Engineer: The target is a halobacterial output domain-containing protein from Halogeometricum.

Target sequence: MVTSANSSSVTADADEAISLAVVEAVSVAADTPVLELPPLYDAIDPDVLDELFAGRQAAERITFRYAGHLVTVHGDRTIEILDVDEAQTCRST

Starting nanobody: QLQLVESGGGLVQAGGSMRLSCAASRNIRNYIVGWHRQAPGKQRELVAKIAVRYPDYADSVKGRFTISRDNTKNTVYLQMNSLKVEDTAVYYCAAGREPEIYDYWGQGTQVTVSS

The two are predicted to dock like this:
């Protein structure tokens, strides 16, 4: 039985693309090399994601599923990763 | 349209060091970037790649090679230390928008390691 919550958070610097920061954050959270992850395009258009969080009027937050994780991107460019299987188990303990 | 131009290759003695550079014609911050190499008669193989901060390396070069990127200069680097004769190859810079998809390649730069 695994009791630890698998969540992580990283903030992308202004010169870093949000789409790549998401892929890399999931790679770290899943302990999986970037090239072994599914295409981000299957979950969300990476160009749309980058444009939404490029300017001062970036969206407050967007949440989507990618590679078995729940990904939330905040307007301050913070990326939160939650393992979907761990999210379902938190209420029982 | 993105163009990639490698530089820094040449002849080096085994045990030596060499730094390759890859200049991009446009901003590459939203590309996964990397280096591949192809020795004569061999298939092209991945050497190193990086999305944002945490690079991945082929087992044959771990601890000897370091990839880095400077998005403000649109440049990718490969620092090669403790070079071996088997590192002799043409080294290619590559960039792509998704994992395992490299849409753009440079022309290559020759690295020759002599014993």
């Amino acid at each position: 039985m695994v009791t630890s919550a698998n969540s992580s958070s990283v903030t992308a610097d202004a010169d870093e693309a949000i789409s790549l920061a998401v892929v890399e954050a999931v790679s770290v959270a899943a302990d999986t090399p970037v090239l072994e992850l599914p295409p981000l395009y299957d979950a969300i258009d990476p160009d749309v994601l980058d444009e939404l969080f490029a300017g001062r009027q970036a969206a407050e937050r967007i949440t989507f599923r990618y590679a078995g994780h729940l990904v939330t991107v905040h307007g301050d460019r913070t990326i939160e990763i939650l393992d979907v299987d761990e999210a379902q188990t938190c209420r029982s303990t | 349209q993105l163009q990639l131009v490698e530089s820094g290759g040449g002849l080096v003695q085994a045990g030596g060091s060499m730094r390759l550079s890859c200049a991009a014609s446009r901003n590459i911050r939203n590309y996964i970037v990397g280096w591949h190499r192809q020795a004569p008669g061999k298939q092209r193989e991945l050497v190193a790649k990086i999305a944002v901060r945490y690079p991945d390396y082929a087992d044959s070069v771990k601890g000897r090679f370091t990839i880095s990127r400077d998005n403000t200069k649109n440049t990718v680097y490969l620092q090669m230390n403790s070079l071996k004769v088997e590192d002799t190859a043409v080294y290619y810079c590559a960039a792509g928008r998704e994992p395992e998809i490299y849409d753009y390649w440079g022309q290559g730069t020759q690295v020759t390691v002599s014993s």

Analyst: All structures and binding effects here are computed, and none of these binders has been made or tested.

Engineer: Numbering each chain sequentially, what does Arg97→Asn do in the binder's CDR3?

Analyst: It ranks far worse. Arg97 forms a salt bridge with target Asp47, and the variant has no reliable binding pose. Asparagine is shorter and neutral, so losing that charge pair is the likely cause.

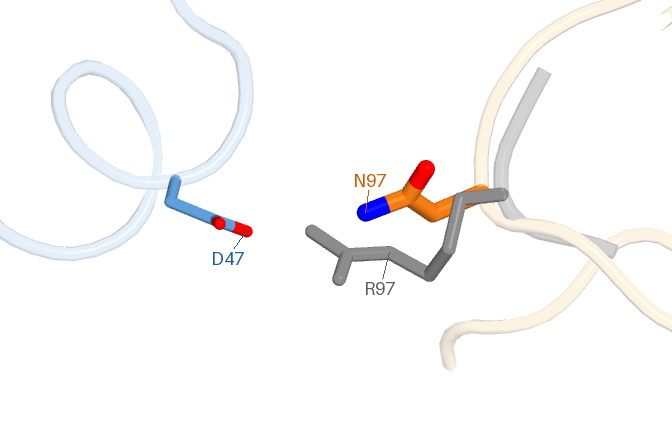
Arg97→Asn beside target Asp47, with the old side chain gray, the new one orange and the target residue blue. These views use one predicted model apiece and draw its polar contacts as dashes; some don't hold up in repeat predictions, and the text doesn't count them.

Engineer: And Glu98→Arg, next door?

Analyst: Predicted binding is much worse. Glu98 hydrogen-bonds to the backbone of target Leu40 and Tyr41. Arginine, longer and oppositely charged, probably cannot replace those bonds, and no convincing complex emerges.

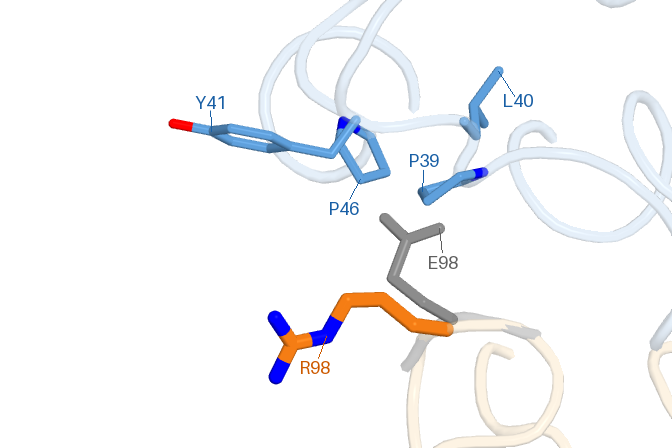
Glu98→Arg laid onto the earlier pose, near target Pro39, Leu40, Tyr41 and Pro46.

Engineer: What about Ala51→Leu/Val52→Leu in CDR2?

Analyst: The pair ranks far worse. Ala51 only grazes target Leu20 and Glu24, while Val52 nestles against target Glu16, Leu20, Ala21 and Glu24. The variant cannot be placed with confidence. Crowding is plausible, but either substitution could be responsible.

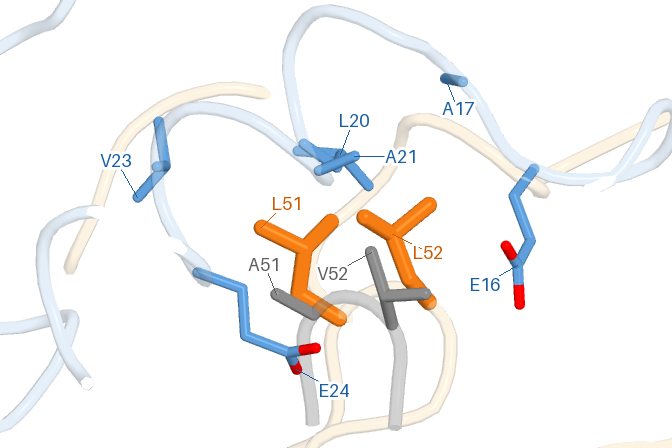
Ala51→Leu/Val52→Leu laid onto the earlier pose, near target Glu16, Leu20, Ala21 and Glu24.

Engineer: How does Ala51→Leu/Glu100→Gly fare?

Analyst: It is predicted to bind far better and becomes the baseline. Leu51 now rests against target Val23, Glu24 and Val34, while CDR3 position 100 still only brushes target Leu35. Binder Lys49 loses its packing with target Leu35, Val52 its packing with target Glu24, and Glu98 its hydrogen bond to target Leu40. Covering a largely hydrophobic patch may outweigh those losses, though the glycine could also contribute.

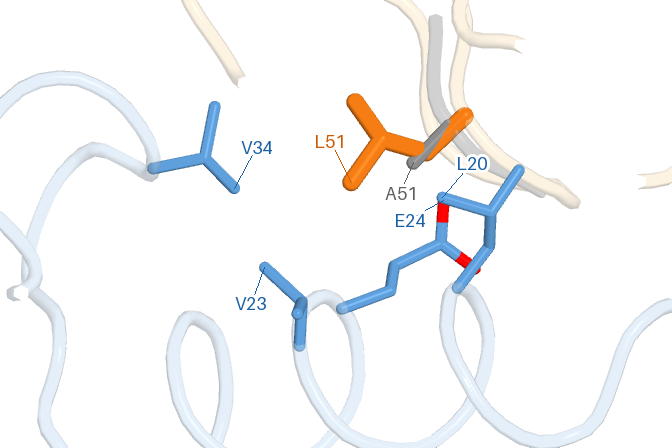
Ala51→Leu with target Leu20, Val23, Glu24 and Val34.

Engineer: From that baseline, what about Leu51→Phe/Val52→Ile?

Analyst: That ranks much worse, with no dependable pose. Leu51 and Val52 already lie against the target helix carrying Leu20 and Glu24, so there may be too little room to enlarge both.

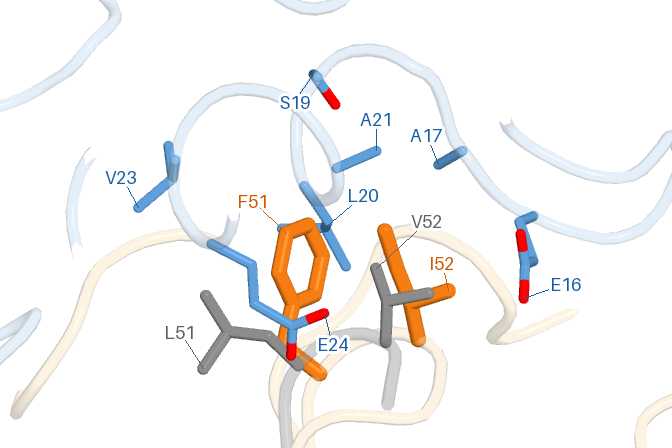
Leu51→Phe/Val52→Ile laid onto the earlier pose, near target Leu20, Ala21, Val23 and Glu24.

Engineer: What does Arg97→Ile do?

Analyst: It is predicted to impair binding severely, and the binder's placement becomes uncertain. Like asparagine, isoleucine cannot form the salt bridge to target Asp47, which suggests this site needs a long, positive side chain.

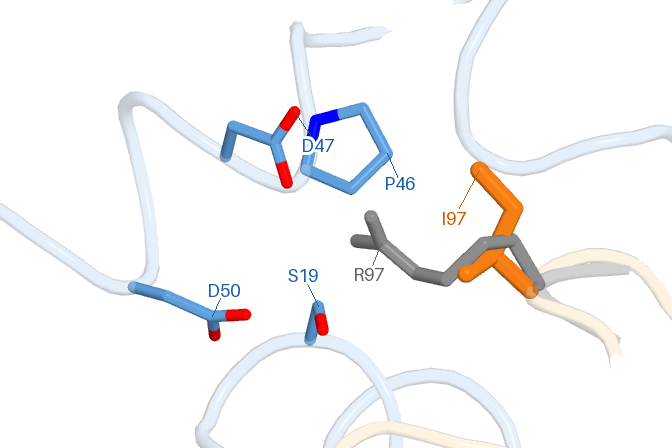
Arg97→Ile laid onto the earlier pose, near target Ser19, Pro46, Asp47 and Asp50.

Engineer: And Asn30→Leu in CDR1?

Analyst: The variant ranks far worse. Asn30 has only glancing contact with target Ala17, Leu20, Asp47 and Asp50, and leucine yields no trustworthy pose. Such light contacts do not explain so large a drop.

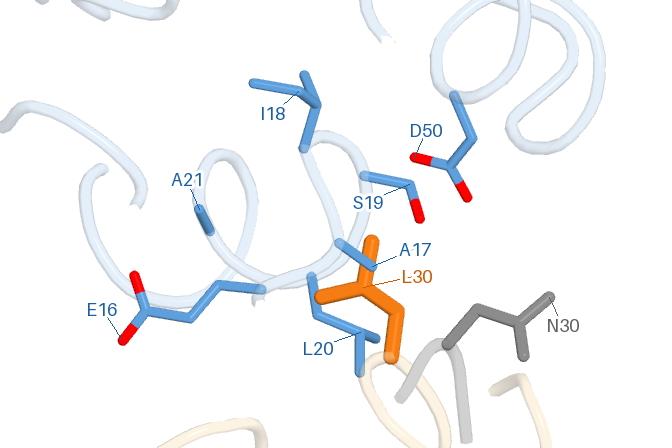
Asn30→Leu laid onto the earlier pose, near target Ala17, Ser19, Leu20 and Asp50.

Engineer: What about its neighbor, Tyr31→Lys?

Analyst: This is predicted to improve binding, and it joins the baseline. Either side chain merely skims target Leu20, but binder Arg97 gains a hydrogen bond to target Ser19 and a salt bridge to target Asp50. The benefit may therefore be indirect, and added positive charge may also suit this acidic surface.

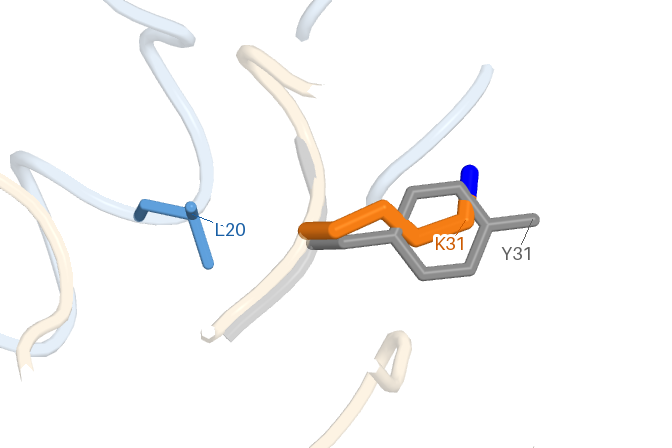
Tyr31→Lys beside target Leu20.

Engineer: How does Asn30→Asp/Arg53→Ile compare?

Analyst: It ranks far worse and has no clear pose. In the baseline, CDR2's Arg53 forms salt bridges with target Asp13 and Glu16 and hydrogen-bonds to the backbone of target Thr11. Isoleucine can do neither, while Asp30 would bring negative charge near target Asp47 and Asp50. Either change could be costly.

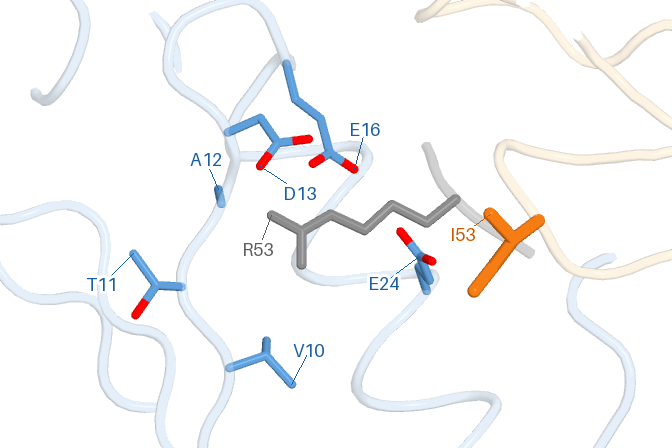
Arg53→Ile with target Thr11, Asp13, Glu16 and Glu24.

Engineer: What happens with Val52→Leu alone?

Analyst: Predicted binding is far worse. Val52 fits among target Glu16, Leu20, Ala21 and Glu24, whereas the leucine variant finds no convincing position. The space appears too tight for it, which could also account for the earlier Ala51→Leu/Val52→Leu result.

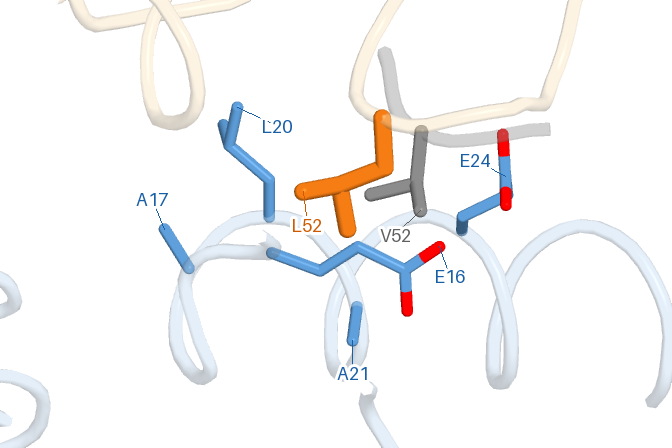
Val52→Leu laid onto the earlier pose, near target Glu16, Leu20, Ala21 and Glu24.

Engineer: And Tyr54→Arg, further along CDR2?

Analyst: It ranks about the same, so the baseline keeps tyrosine. Both residues lie against target Glu24 and Val28 and make a backbone hydrogen bond to Glu24. Reach seems to matter more here than an aromatic ring.

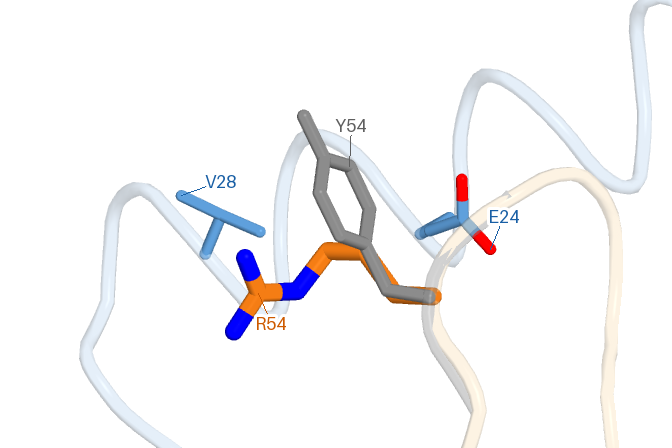
Tyr54→Arg with target Glu24 and Val28.

Engineer: What about Tyr54→Leu/Gly100→Ile?

Analyst: That variant is predicted to bind worse. Leu54 keeps the contacts with target Glu24 but loses target Val28, while Ile100 gains packing against target Leu35. The lost contact may matter, or isoleucine may restrict a loop that benefits from glycine's flexibility.

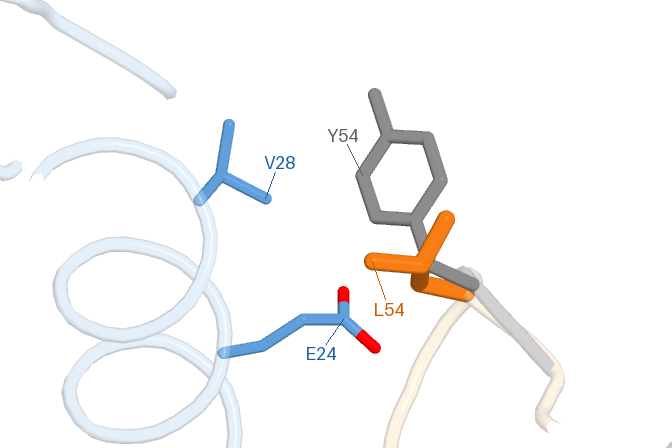
Tyr54→Leu with target Glu24 and Val28.

Engineer: How does Arg53→Gly/Glu98→Tyr do?

Analyst: It ranks much worse, without a reliable complex. Glycine removes the side chain that pairs with target Asp13 and Glu16, and tyrosine puts a bulky ring where Glu98 meets target Tyr41. Their effects cannot be separated.

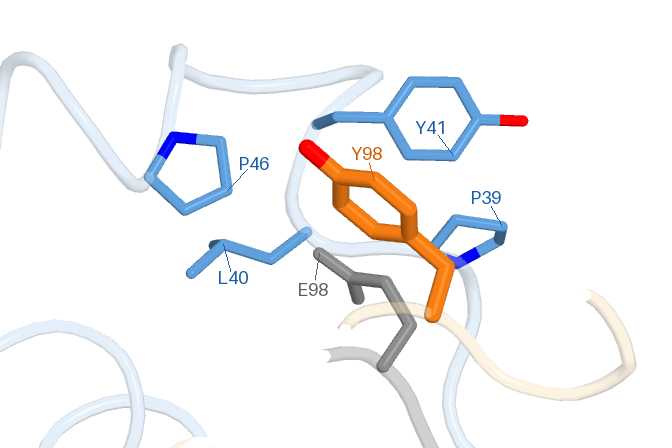
Glu98→Tyr with target Pro39, Leu40, Tyr41 and Pro46.

Engineer: And Arg29→Tyr/Val52→Tyr?

Analyst: Together they are predicted to impair binding, and the binder sits differently. CDR1 position 29 moves from target Asp15 to Ala17 and Leu20. Tyr52 hydrogen-bonds to target Ser19 and lies against Ser19, Leu20 and Val23, giving up valine's backbone bond to target Glu24. A ring too large for valine's space may drive the shift.

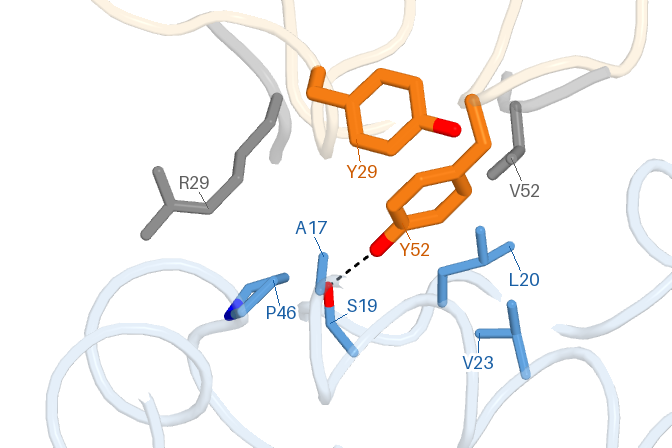
Arg29→Tyr/Val52→Tyr with the old binder laid onto the new pose, near target Ala17, Ser19, Leu20 and Val23.

Engineer: What does Val52→Ile do by itself?

Analyst: It ranks worse. Isoleucine retains valine's contacts, and binder Pro99 gains packing with target Leu35, so the contacts do not explain the decline. Sharing valine's branching may make it less disruptive than leucine, while its extra carbon still strains the fit.

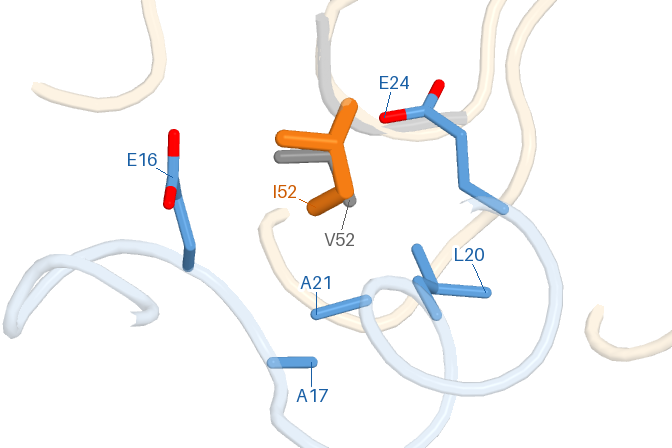
Val52→Ile with target Glu16, Leu20, Ala21 and Glu24.

Engineer: What about Arg29→Glu/Tyr54→Ala?

Analyst: The pair is predicted to bind far worse. Position 29 still touches target Asp15, but now carries the same negative charge. Ala54 keeps the contacts with target Glu24 and falls short of target Val28. Repulsion and lost packing may both contribute.

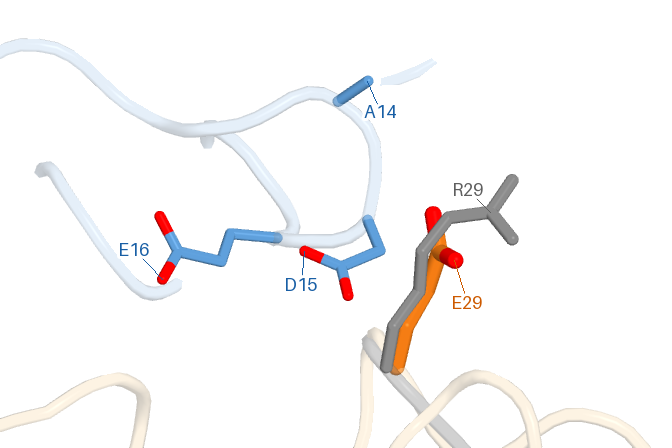
Arg29→Glu with target Ala14, Asp15 and Glu16.

Engineer: Which design ranks best overall?

Analyst: The one carrying Tyr31→Lys/Ala51→Leu/Glu100→Gly. It ranks far better than the start, and its interface is predicted with confidence.

Its sequence: QLQLVESGGGLVQAGGSMRLSCAASRNIRNKIVGWHRQAPGKQRELVAKILVRYPDYADSVKGRFTISRDNTKNTVYLQMNSLKVEDTAVYYCAAGREPGIYDYWGQGTQVTVSS

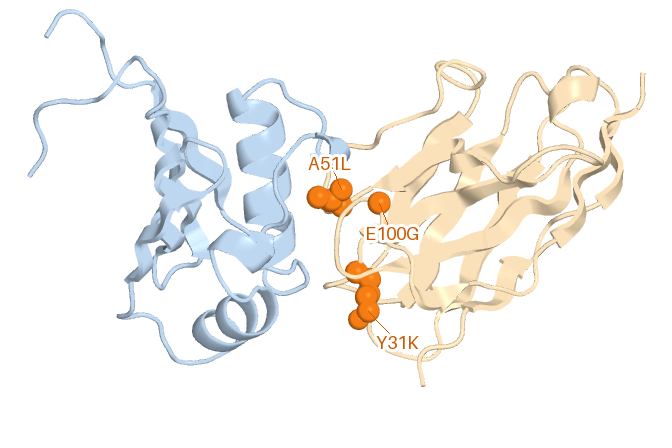
The whole final complex, with the target pale blue, the binder pale orange and the side chains that differ from the start as orange spheres.

Engineer: What does this target want from a binder?

Analyst: The predictions favor long, positive side chains facing its acidic residues: binder Arg97 at target Asp47 and Asp50 and, on the evidence of paired substitutions, Arg53 at target Asp13 and Glu16 and perhaps Arg29 at target Asp15. Lysine is also preferred to tyrosine at binder position 31.

Along the target helix, they favor closely fitted CDR2 packing: leucine at 51, together with glycine at 100 in CDR3, compact valine at 52, and a side chain at 54 long enough to reach target Val28, such as tyrosine or arginine. They argue against enlarging binder Val52, removing the charge of Arg97, reversing that of Glu98 or replacing Asn30 with leucine, and more tentatively against placing new acidic residues beside the target's aspartates.